# Swap by swap: a minibinder against a Mucilaginibacter helix-turn-helix transcriptional regulator

Target sequence: MANHKKAEFAATDQDLSMVAKALSHPARIAIMRILAQHKHFTCGEIVEILPLAQPTVSHHLKELMDARLITVAIDGKKSLYDVNWPTWNRYTAQFENMLSAINNAEQKVG

Starting binder: NEAEAALDAFSAEELSAKIDRKEKKVAKMKPSDRPDRLVEILQAIADFVREYFKDEEAKAELVRRIQNIIDTLRAIIEAGGDDDDQ

Folding the sequences together gives this model.
């Protein structure tokens, strides 16, 4: 299987692509902003804030978890969501490096 | 995309319904209930509305309703403190 399908791009470009895909929906950006300001929110509390149905919010939370942008902790029967700050900080550093490289190319031309 | 457009069209009406339920809940709320958490949630909703709604008429109405609920909750919080000598 590995020799049948393998990555053709650098690991950092794949990470950037995965995280960019996770943030390519305005609801997921809104969830990140909410969780940055409010720690240990449940899915139900996020549903109270967003104009979205609970299954839709749960789907967006799963997408963010799959990209490792948020974490979940179990408190009894409730799931508590928070920003994954180590992953977020790594992502922003990688993004800044990519943007700087692009901007430097523009400065050389112009 | 079509899914994002459908969610946007639906979202304002869903949020208004949630605010309706919160208005009714607050009307029955006692000082011994936990109004602080609801204030925090309502502040987050107001921030969301200010940031993401483009329809100025809908935005202003939603924010006004949320502020009224917050003001009511703060009055309940102060009544629960019931320290007239303050």
């Amino acid at each position: 299987m590995a020799n049948h399908k393998k990555a053709e791009f650098a690991a950092t470009d794949q990470d950037l692509s995965m995280v960019a895909k996770a943030l390519s929906h305005p609801a997921r950006i809104a969830i990140m902003r909410i969780l940055a300001q409010h720690k240990h929110f449940t899915c139900g509390e996020i549903v109270e804030i967003l104009p979205l149905a609970q299954p839709t919010v749960s789907h967006h939370l799963k997408e963010l978890m799959d990209a490792r942008l948020i974490t979940v902790a179990i408190d009894g029967k409730k799931s508590l969501y928070d920003v994954n700050w180590p992953t977020w900080n790594r992502y922003t550093a990688q993004f800044e490096n990519m943007l700087s490289a692009i901007n430097n190319a523009e400065q050389k031309v112009g | 995309n079509e899914a994002e457009a459908a969610l946007d069209a639906f979202s304002a009406e869903e949020l208004s319904a949630k605010i309706d339920r919160k208005e009714k809940k607050v009307a029955k709320m006692k000082p011994s209930d936990r109004p602080d958490r609801l204030v925090e949630i309502l502040q987050a909703i107001a921030d969301f509305v200010r940031e993401y709604f483009k329809d100025e008429e809908a935005k202003a109405e939603l924010v006004r309703r949320i502020q009224n609920i917050i003001d009511t909750l703060r009055a309940i919080i102060e009544a629960g403190g019931d320290d007239d000598d303050q």

All structures here were computed, and every effect on binding is a model's judgment of the interface, not a measurement.

## Trial 1: E4Q + E40S

The binder with E4Q + E40S was a predicted hit comparable to the parent sequence, here the starting binder, which was kept. The swaps removed a negative charge each from binder helices 1 and 2. Neither design could be placed on the target with confidence, so there were no contacts to compare.

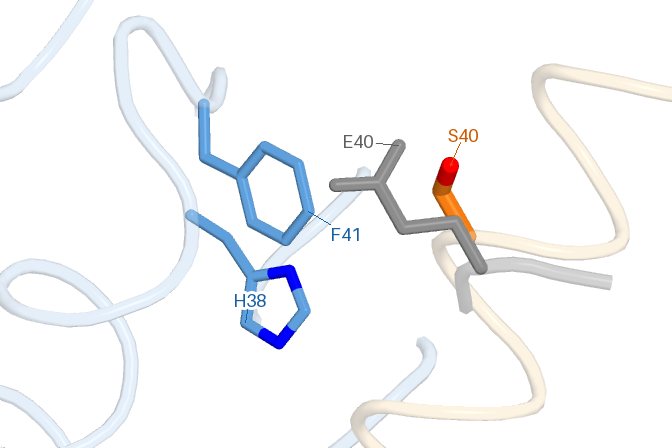
E40S near target H38 and F41, with the old side chain gray, the new one orange and target residues blue. The close-ups each come from a single predicted structure, whose polar contacts are dashed; the text follows the consensus of the predictions, so the two can differ.

## Trial 2: E4Q + R37K + E40N + I45Y

The E4Q + R37K + E40N + I45Y combination was predicted to compromise affinity and was dropped. Besides neutralizing the same glutamates, it exchanged one basic side chain for another and put an aromatic ring in place of isoleucine on helix 2. With the binding mode still uncertain, contacts could not explain the decline.

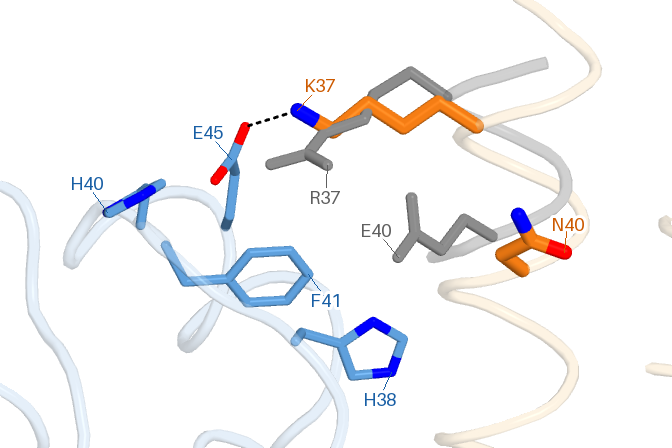
R37K and E40N with target H38, H40, F41 and E45.

## Trial 3: K18N + E51N

The computed binding outcome for K18N + E51N, set against the parent sequence, was a wash, and neither swap was kept. A helix 1 lysine and a helix 2 glutamate both became neutral amides. A tie between designs that both lacked a reliable placement said little about what either position needed.

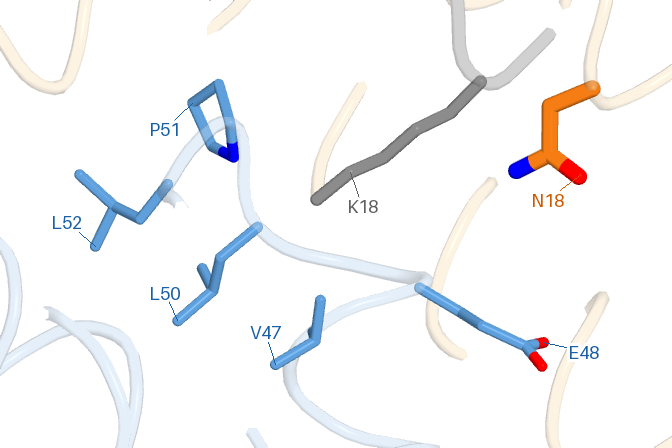
K18N with target V47, E48, L50, P51 and L52.

## Trial 4: E14M

The binder with E14M was a stronger predicted hit and became the parent sequence. The model now placed the binder confidently, with M14 on helix 1 resting against target loop residues P51 and L52. Glutamate is costly to bury against nonpolar groups, whereas methionine is flexible and hydrophobic. That better match probably let the complex settle, and as the only swap, E14M earned the credit.

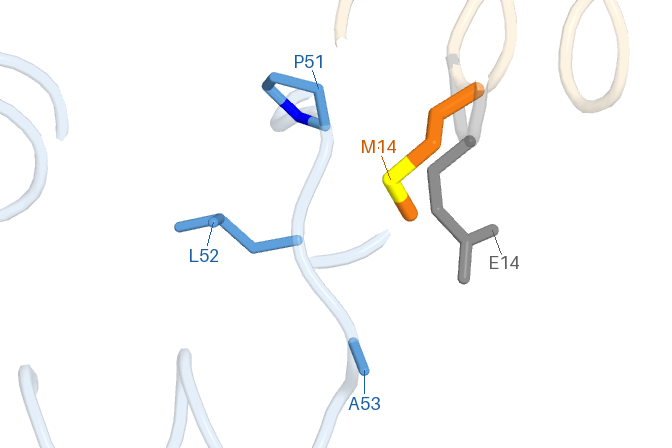
E14M beside target P51, L52 and A53.

## Trial 5: F10L + L15K + R37L + A44S

The F10L + L15K + R37L + A44S set was predicted to compromise affinity severely and was discarded. In the parent sequence, binder L15 lay against target P51, and binder A44 against target H38 and I49. Binder R37 hydrogen-bonded to the target's H40 backbone, leaned on its F41 and formed a salt bridge with its E45. F10 made no lasting contact.

The variant had no dependable placement. Leucine cannot supply arginine's polar bonds, and the swaps at 15 and 44 put polar groups at packing sites, so any of these could have contributed.

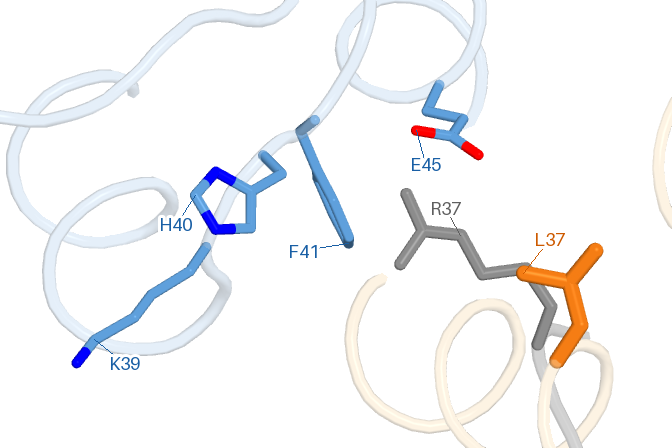
R37L, with the variant laid onto the earlier pose, near target K39, H40, F41 and E45.

## Trial 6: K22Q + I41T + F48Y + A58I

For K22Q + I41T + F48Y + A58I, the modelled binding outcome was a loss, so the parent sequence stood. Binder K22 had paired with target E48, I41 had rested on target E45, and F48 had covered target A30, L50 and P51. A58, on helix 3, had no steady contact. The variant's placement was uncertain. Smaller, more polar threonine may have weakened packing at 41, but no swap could be singled out.

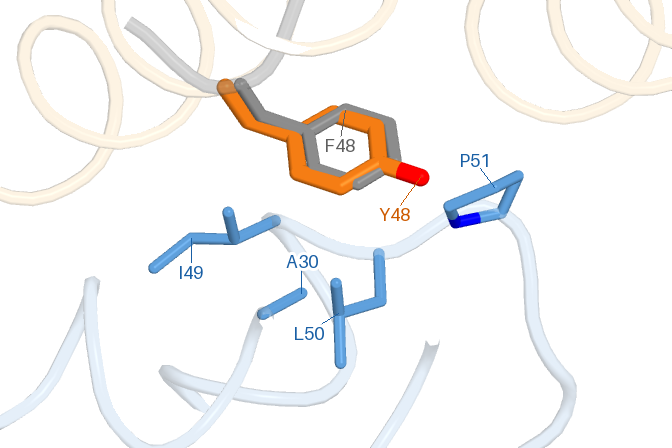
F48Y with target A30, I49, L50 and P51.

## Trial 7: E40K

The binder with E40K was a comparable hit to the parent sequence in the prediction and was not adopted. Lysine kept the glutamate's packing against target H38 and F41, but hydrogen-bonded to the target's K39 backbone instead of H38.

Elsewhere, binder R37 lost touch with target F41 while binder A44 gained it. Binder D47 bonded to target H38, and binder Y52 reached target R33. The tolerated charge reversal suggested that a long side chain with a polar tip mattered more here than its sign.

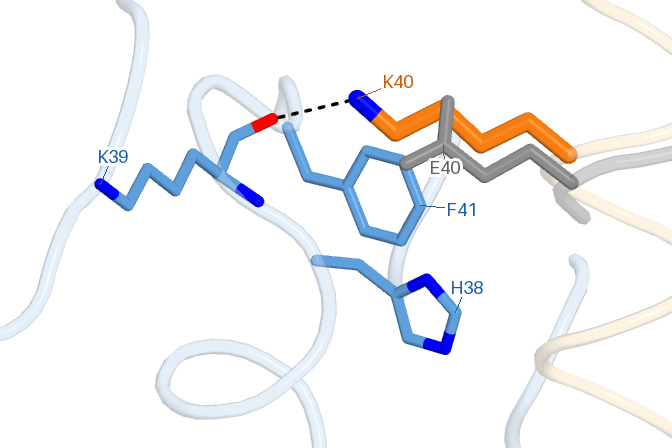
E40K with target H38, K39 and F41.

## Trial 8: D8E + L42G + A44G + I45A

The D8E + L42G + A44G + I45A swaps sharply compromised predicted affinity and were rejected. Binder A44 had sat against target H38 and I49, and binder I45 against target E48 and I49, while D8 and L42 had no consistent target contact. The model could no longer position the binder reliably. Trimming these side chains removed packing surface, and the glycines may also have loosened helix 2.

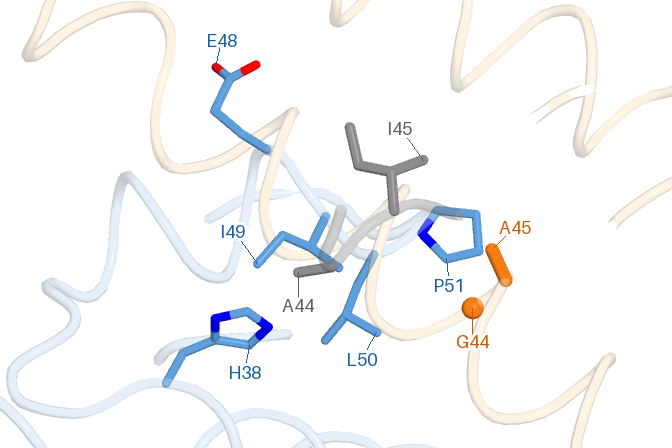
I45A and A44G, with the variant laid onto the earlier pose, near target H38, E48, I49, L50 and P51.

## Trial 9: K18Y

Relative to the parent sequence, the computed outcome for K18Y was a heavy loss, and lysine stayed. Binder K18 had lain along target E48 and hydrogen-bonded to the backbone of target V47, L50 and L52, where a helix runs into a loop. With tyrosine, the confident placement disappeared.

A lysine ammonium group can donate to several backbone carbonyls at once, which a rigid phenol cannot. K18N had probably looked harmless in trial 3 because that parent had no settled interface to lose.

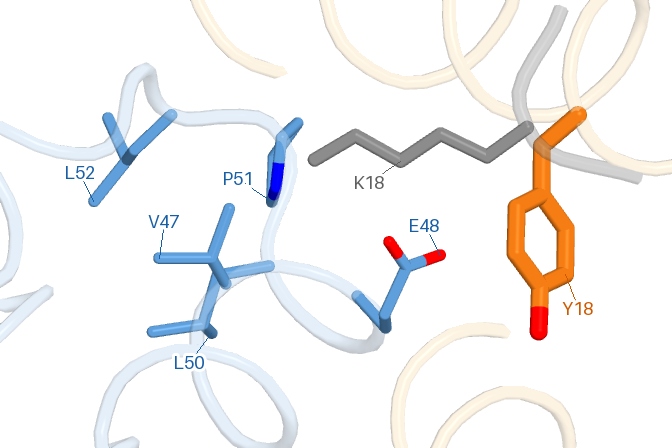
K18Y, with the variant laid onto the earlier pose, near target V47, E48, L50, P51 and L52.

## Trial 10: F10E + K22Q

The binder with F10E + K22Q was a stronger computed hit and took over as the parent sequence. At binder position 22, a salt bridge to target E48 became a hydrogen bond to the same residue. Position 10 made no steady target contact before or after.

These contacts did not account for the gain. Replacing an unengaged phenylalanine with glutamate may have suited the binder's surface. K22Q had also been in the losing set of trial 6, so its own effect remained unclear.

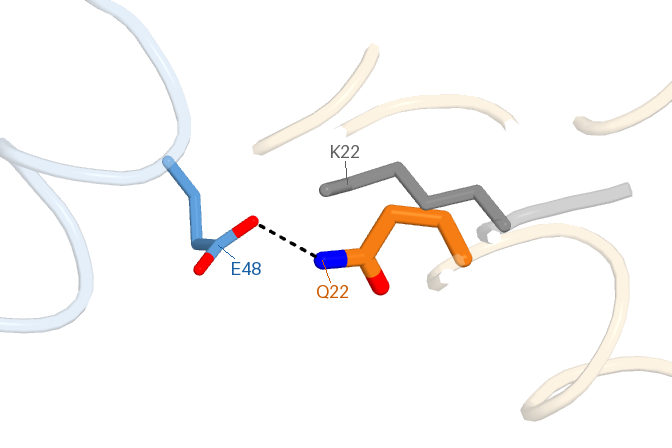
K22Q with target E48.

## Trial 11: R21K + R37H + E40A + Y52R

The R21K + R37H + E40A + Y52R combination was predicted to cut affinity steeply and was set aside. Binder R37 and E40 had engaged target H38, H40, F41 and E45. Binder Y52 had lain on target A30 and R33, and binder R21 had only grazed target E48.

No trustworthy pose remained. Histidine and alanine probably lacked the reach of the residues they replaced, and arginine at 52 would bring a like charge toward target R33. The individual costs could not be separated.

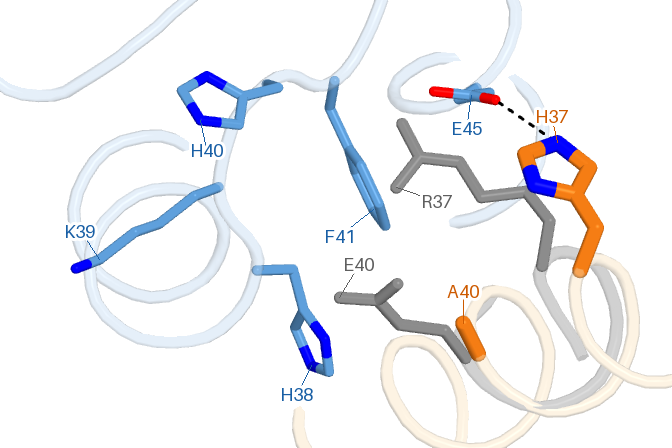
R37H and E40A with target H38, K39, H40, F41 and E45.

## Trial 12: D8E + S11A + V26A + F48Y

The predicted binding outcome for D8E + S11A + V26A + F48Y was a gain over the parent sequence, and all four were carried forward. Binder A11 met target P51 as serine had, and binder Y48 covered target A30, L50 and P51 as phenylalanine had. Positions 8 and 26 still made no lasting contact.

Unchanged partners left the gain unexplained, although alanine favors helices more than serine or valine does. D8E and F48Y had each appeared in a losing set, a reminder that a group's result is no verdict on each member.

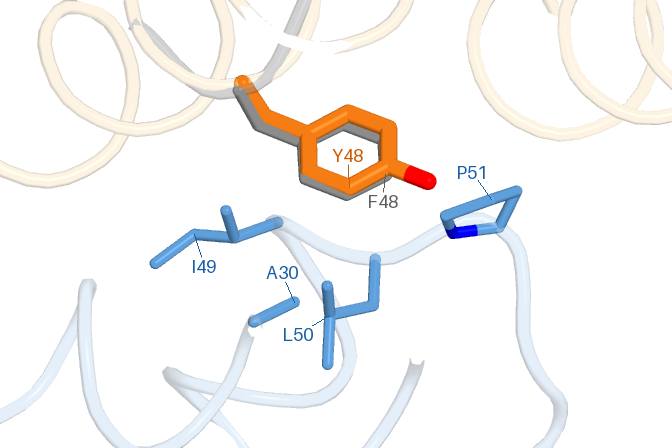
F48Y against target A30, I49, L50 and P51.

## Trial 13: Y48I + Y52K

The binder with Y48I + Y52K was a far weaker predicted hit than the parent sequence and went no further. Binder I48 retained target L50 but lost A30 and P51. Binder K52 gave up the tyrosine's packing on target A30 and R33, along with its hydrogen bond to R33. The helix 2 rings had apparently spanned a surface that isoleucine and lysine could not cover.

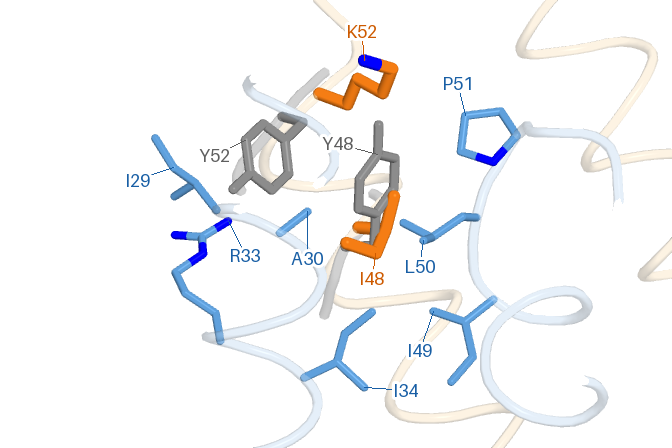
Y48I and Y52K with target A30, R33, L50, P51 and their neighbors.

## Trial 14: M14Q + K18A

The M14Q + K18A pair greatly compromised modelled affinity and was not kept. Binder Q14 still touched target P51 but no longer L52. Binder A18 merely brushed target E48, and the backbone hydrogen bonds were gone. Binder L15 also lost target L50, and binder Y52 lost its bond to target R33. Both swaps probably loosened the hold on the same target loop, consistent with trials 4 and 9.

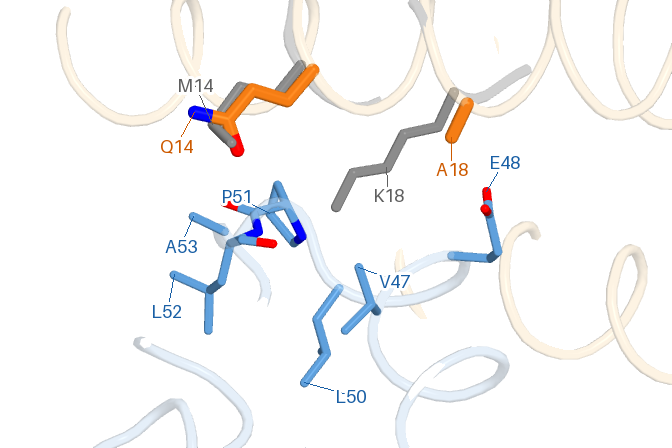
K18A and M14Q with target V47, E48, L50, P51, L52 and A53.

## Trial 15: Q22R + Y52W

Compared with the parent sequence, the computed outcome for Q22R + Y52W was a large loss, and both were dropped. Binder R22 packed on target E48 and formed a salt bridge in place of glutamine's hydrogen bond. Binder W52, however, scarcely reached target R33 and lost tyrosine's hydrogen bond and contact with target A30. Binder Y48 also lost target A30.

The bulkier indole may have fitted poorly and disturbed its neighbor, though it was not tested alone. The new salt bridge did not rescue the pair.

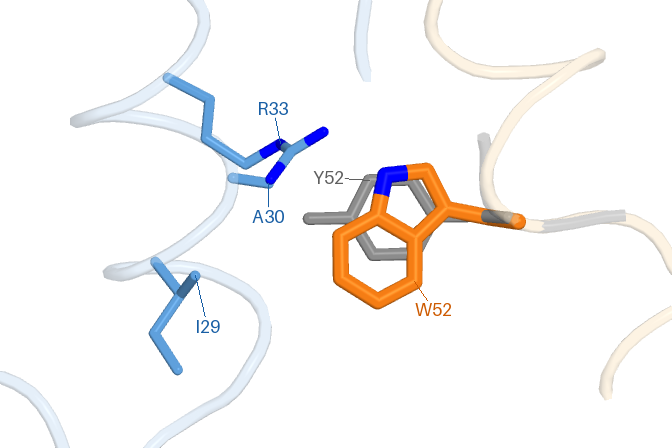
Y52W with target I29, A30 and R33.

## Trial 16: K18I + Q22K

The binder with K18I + Q22K was a much weaker hit by prediction, so the parent sequence held. Binder K18 had bonded to the target backbone and Q22 to target E48, but the variant could not be placed confidently. Lysine at 22 had been compatible with a well-defined complex since trial 4. That made K18I the likelier cause, as an isoleucine side chain cannot donate hydrogen bonds.

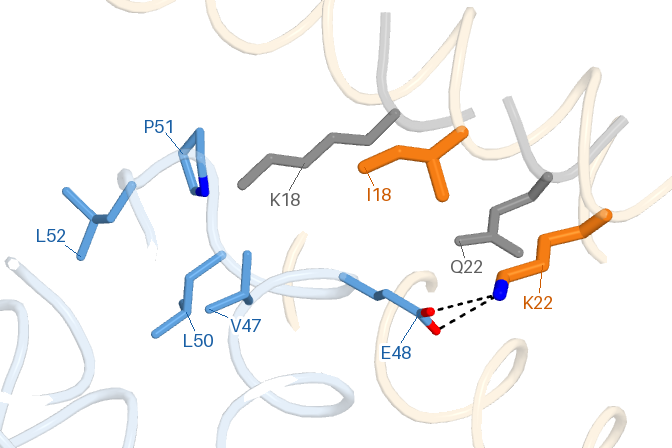
K18I and Q22K with target V47, E48, L50, P51 and L52.

## Trial 17: I45Q + I77V

The I45Q + I77V swaps boosted predicted affinity and were kept. Binder I45 had packed on target E48 and I49. Glutamine preserved the I49 contact and added a hydrogen bond to the E48 backbone, while binder I41 gained contact with target I49. Position 77, on helix 3, had no steady target contact either way. An amide that both packed and bonded was the more plausible source of the gain, but it was not isolated.

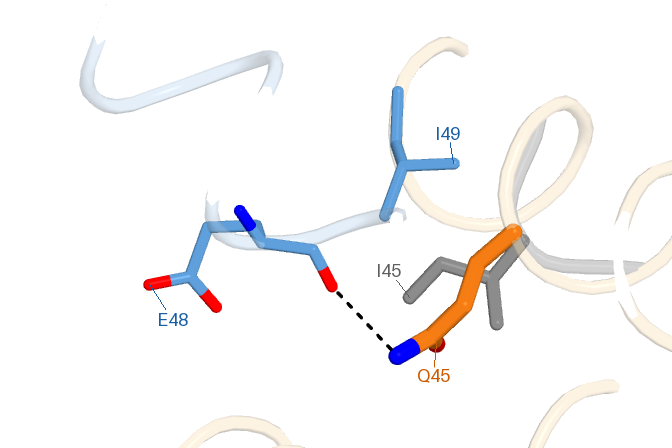
I45Q with target E48 and I49.

## The best design and what the target wants

Trial 17 gave the best design, with a confident interface and predicted binding far better than at the start. It carried D8E + F10E + S11A + E14M + K22Q + V26A + I45Q + F48Y + I77V.

Final binder: NEAEAALEAEAAEMLSAKIDRQEKKAAKMKPSDRPDRLVEILQAQADYVREYFKDEEAKAELVRRIQNIIDTLRAIVEAGGDDDDQ

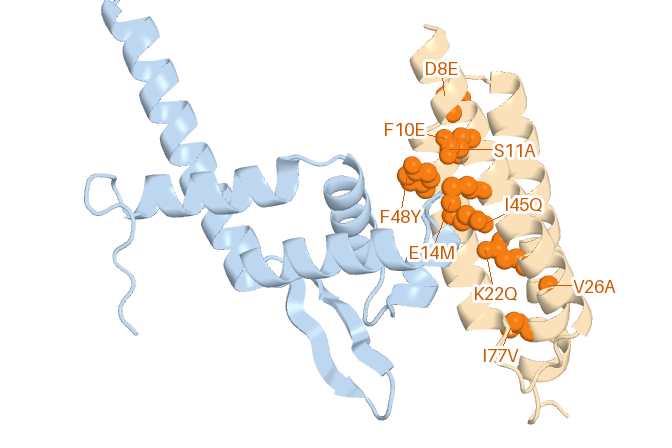
The final complex, with the target pale blue, the binder pale orange and side chains that differ from the start as orange spheres.

On binder helix 1, the predictions favored nonpolar side chains around target L50, P51 and L52, supplied by A11, L15 and especially M14. They also favored lysine at 18, bonding to the backbone of target V47, L50 and L52. These positions had the clearest evidence, from single swaps at 14 and 18. Binder R21 and Q22 gave target E48 polar partners, with no apparent need for a charge at 22.

On helix 2, the favored designs had arginine at 37 reaching target H40, F41 and E45, and a long polar residue of either charge at 40 beside target H38. Binder I41, A44 and Q45 packed around target I49, with the glutamine also bonding to the target backbone. An aromatic ring at 48 covered target A30, L50 and P51. Tyrosine at 52 fared better than its replacements, although those all came with other swaps and Y52 was not among the final design's contacts.

The predictions argued against replacing binder K18 or putting a polar residue at 14. Less directly, they disfavored shortening R37, removing the rings at 48 and 52, and introducing glycines into helix 2.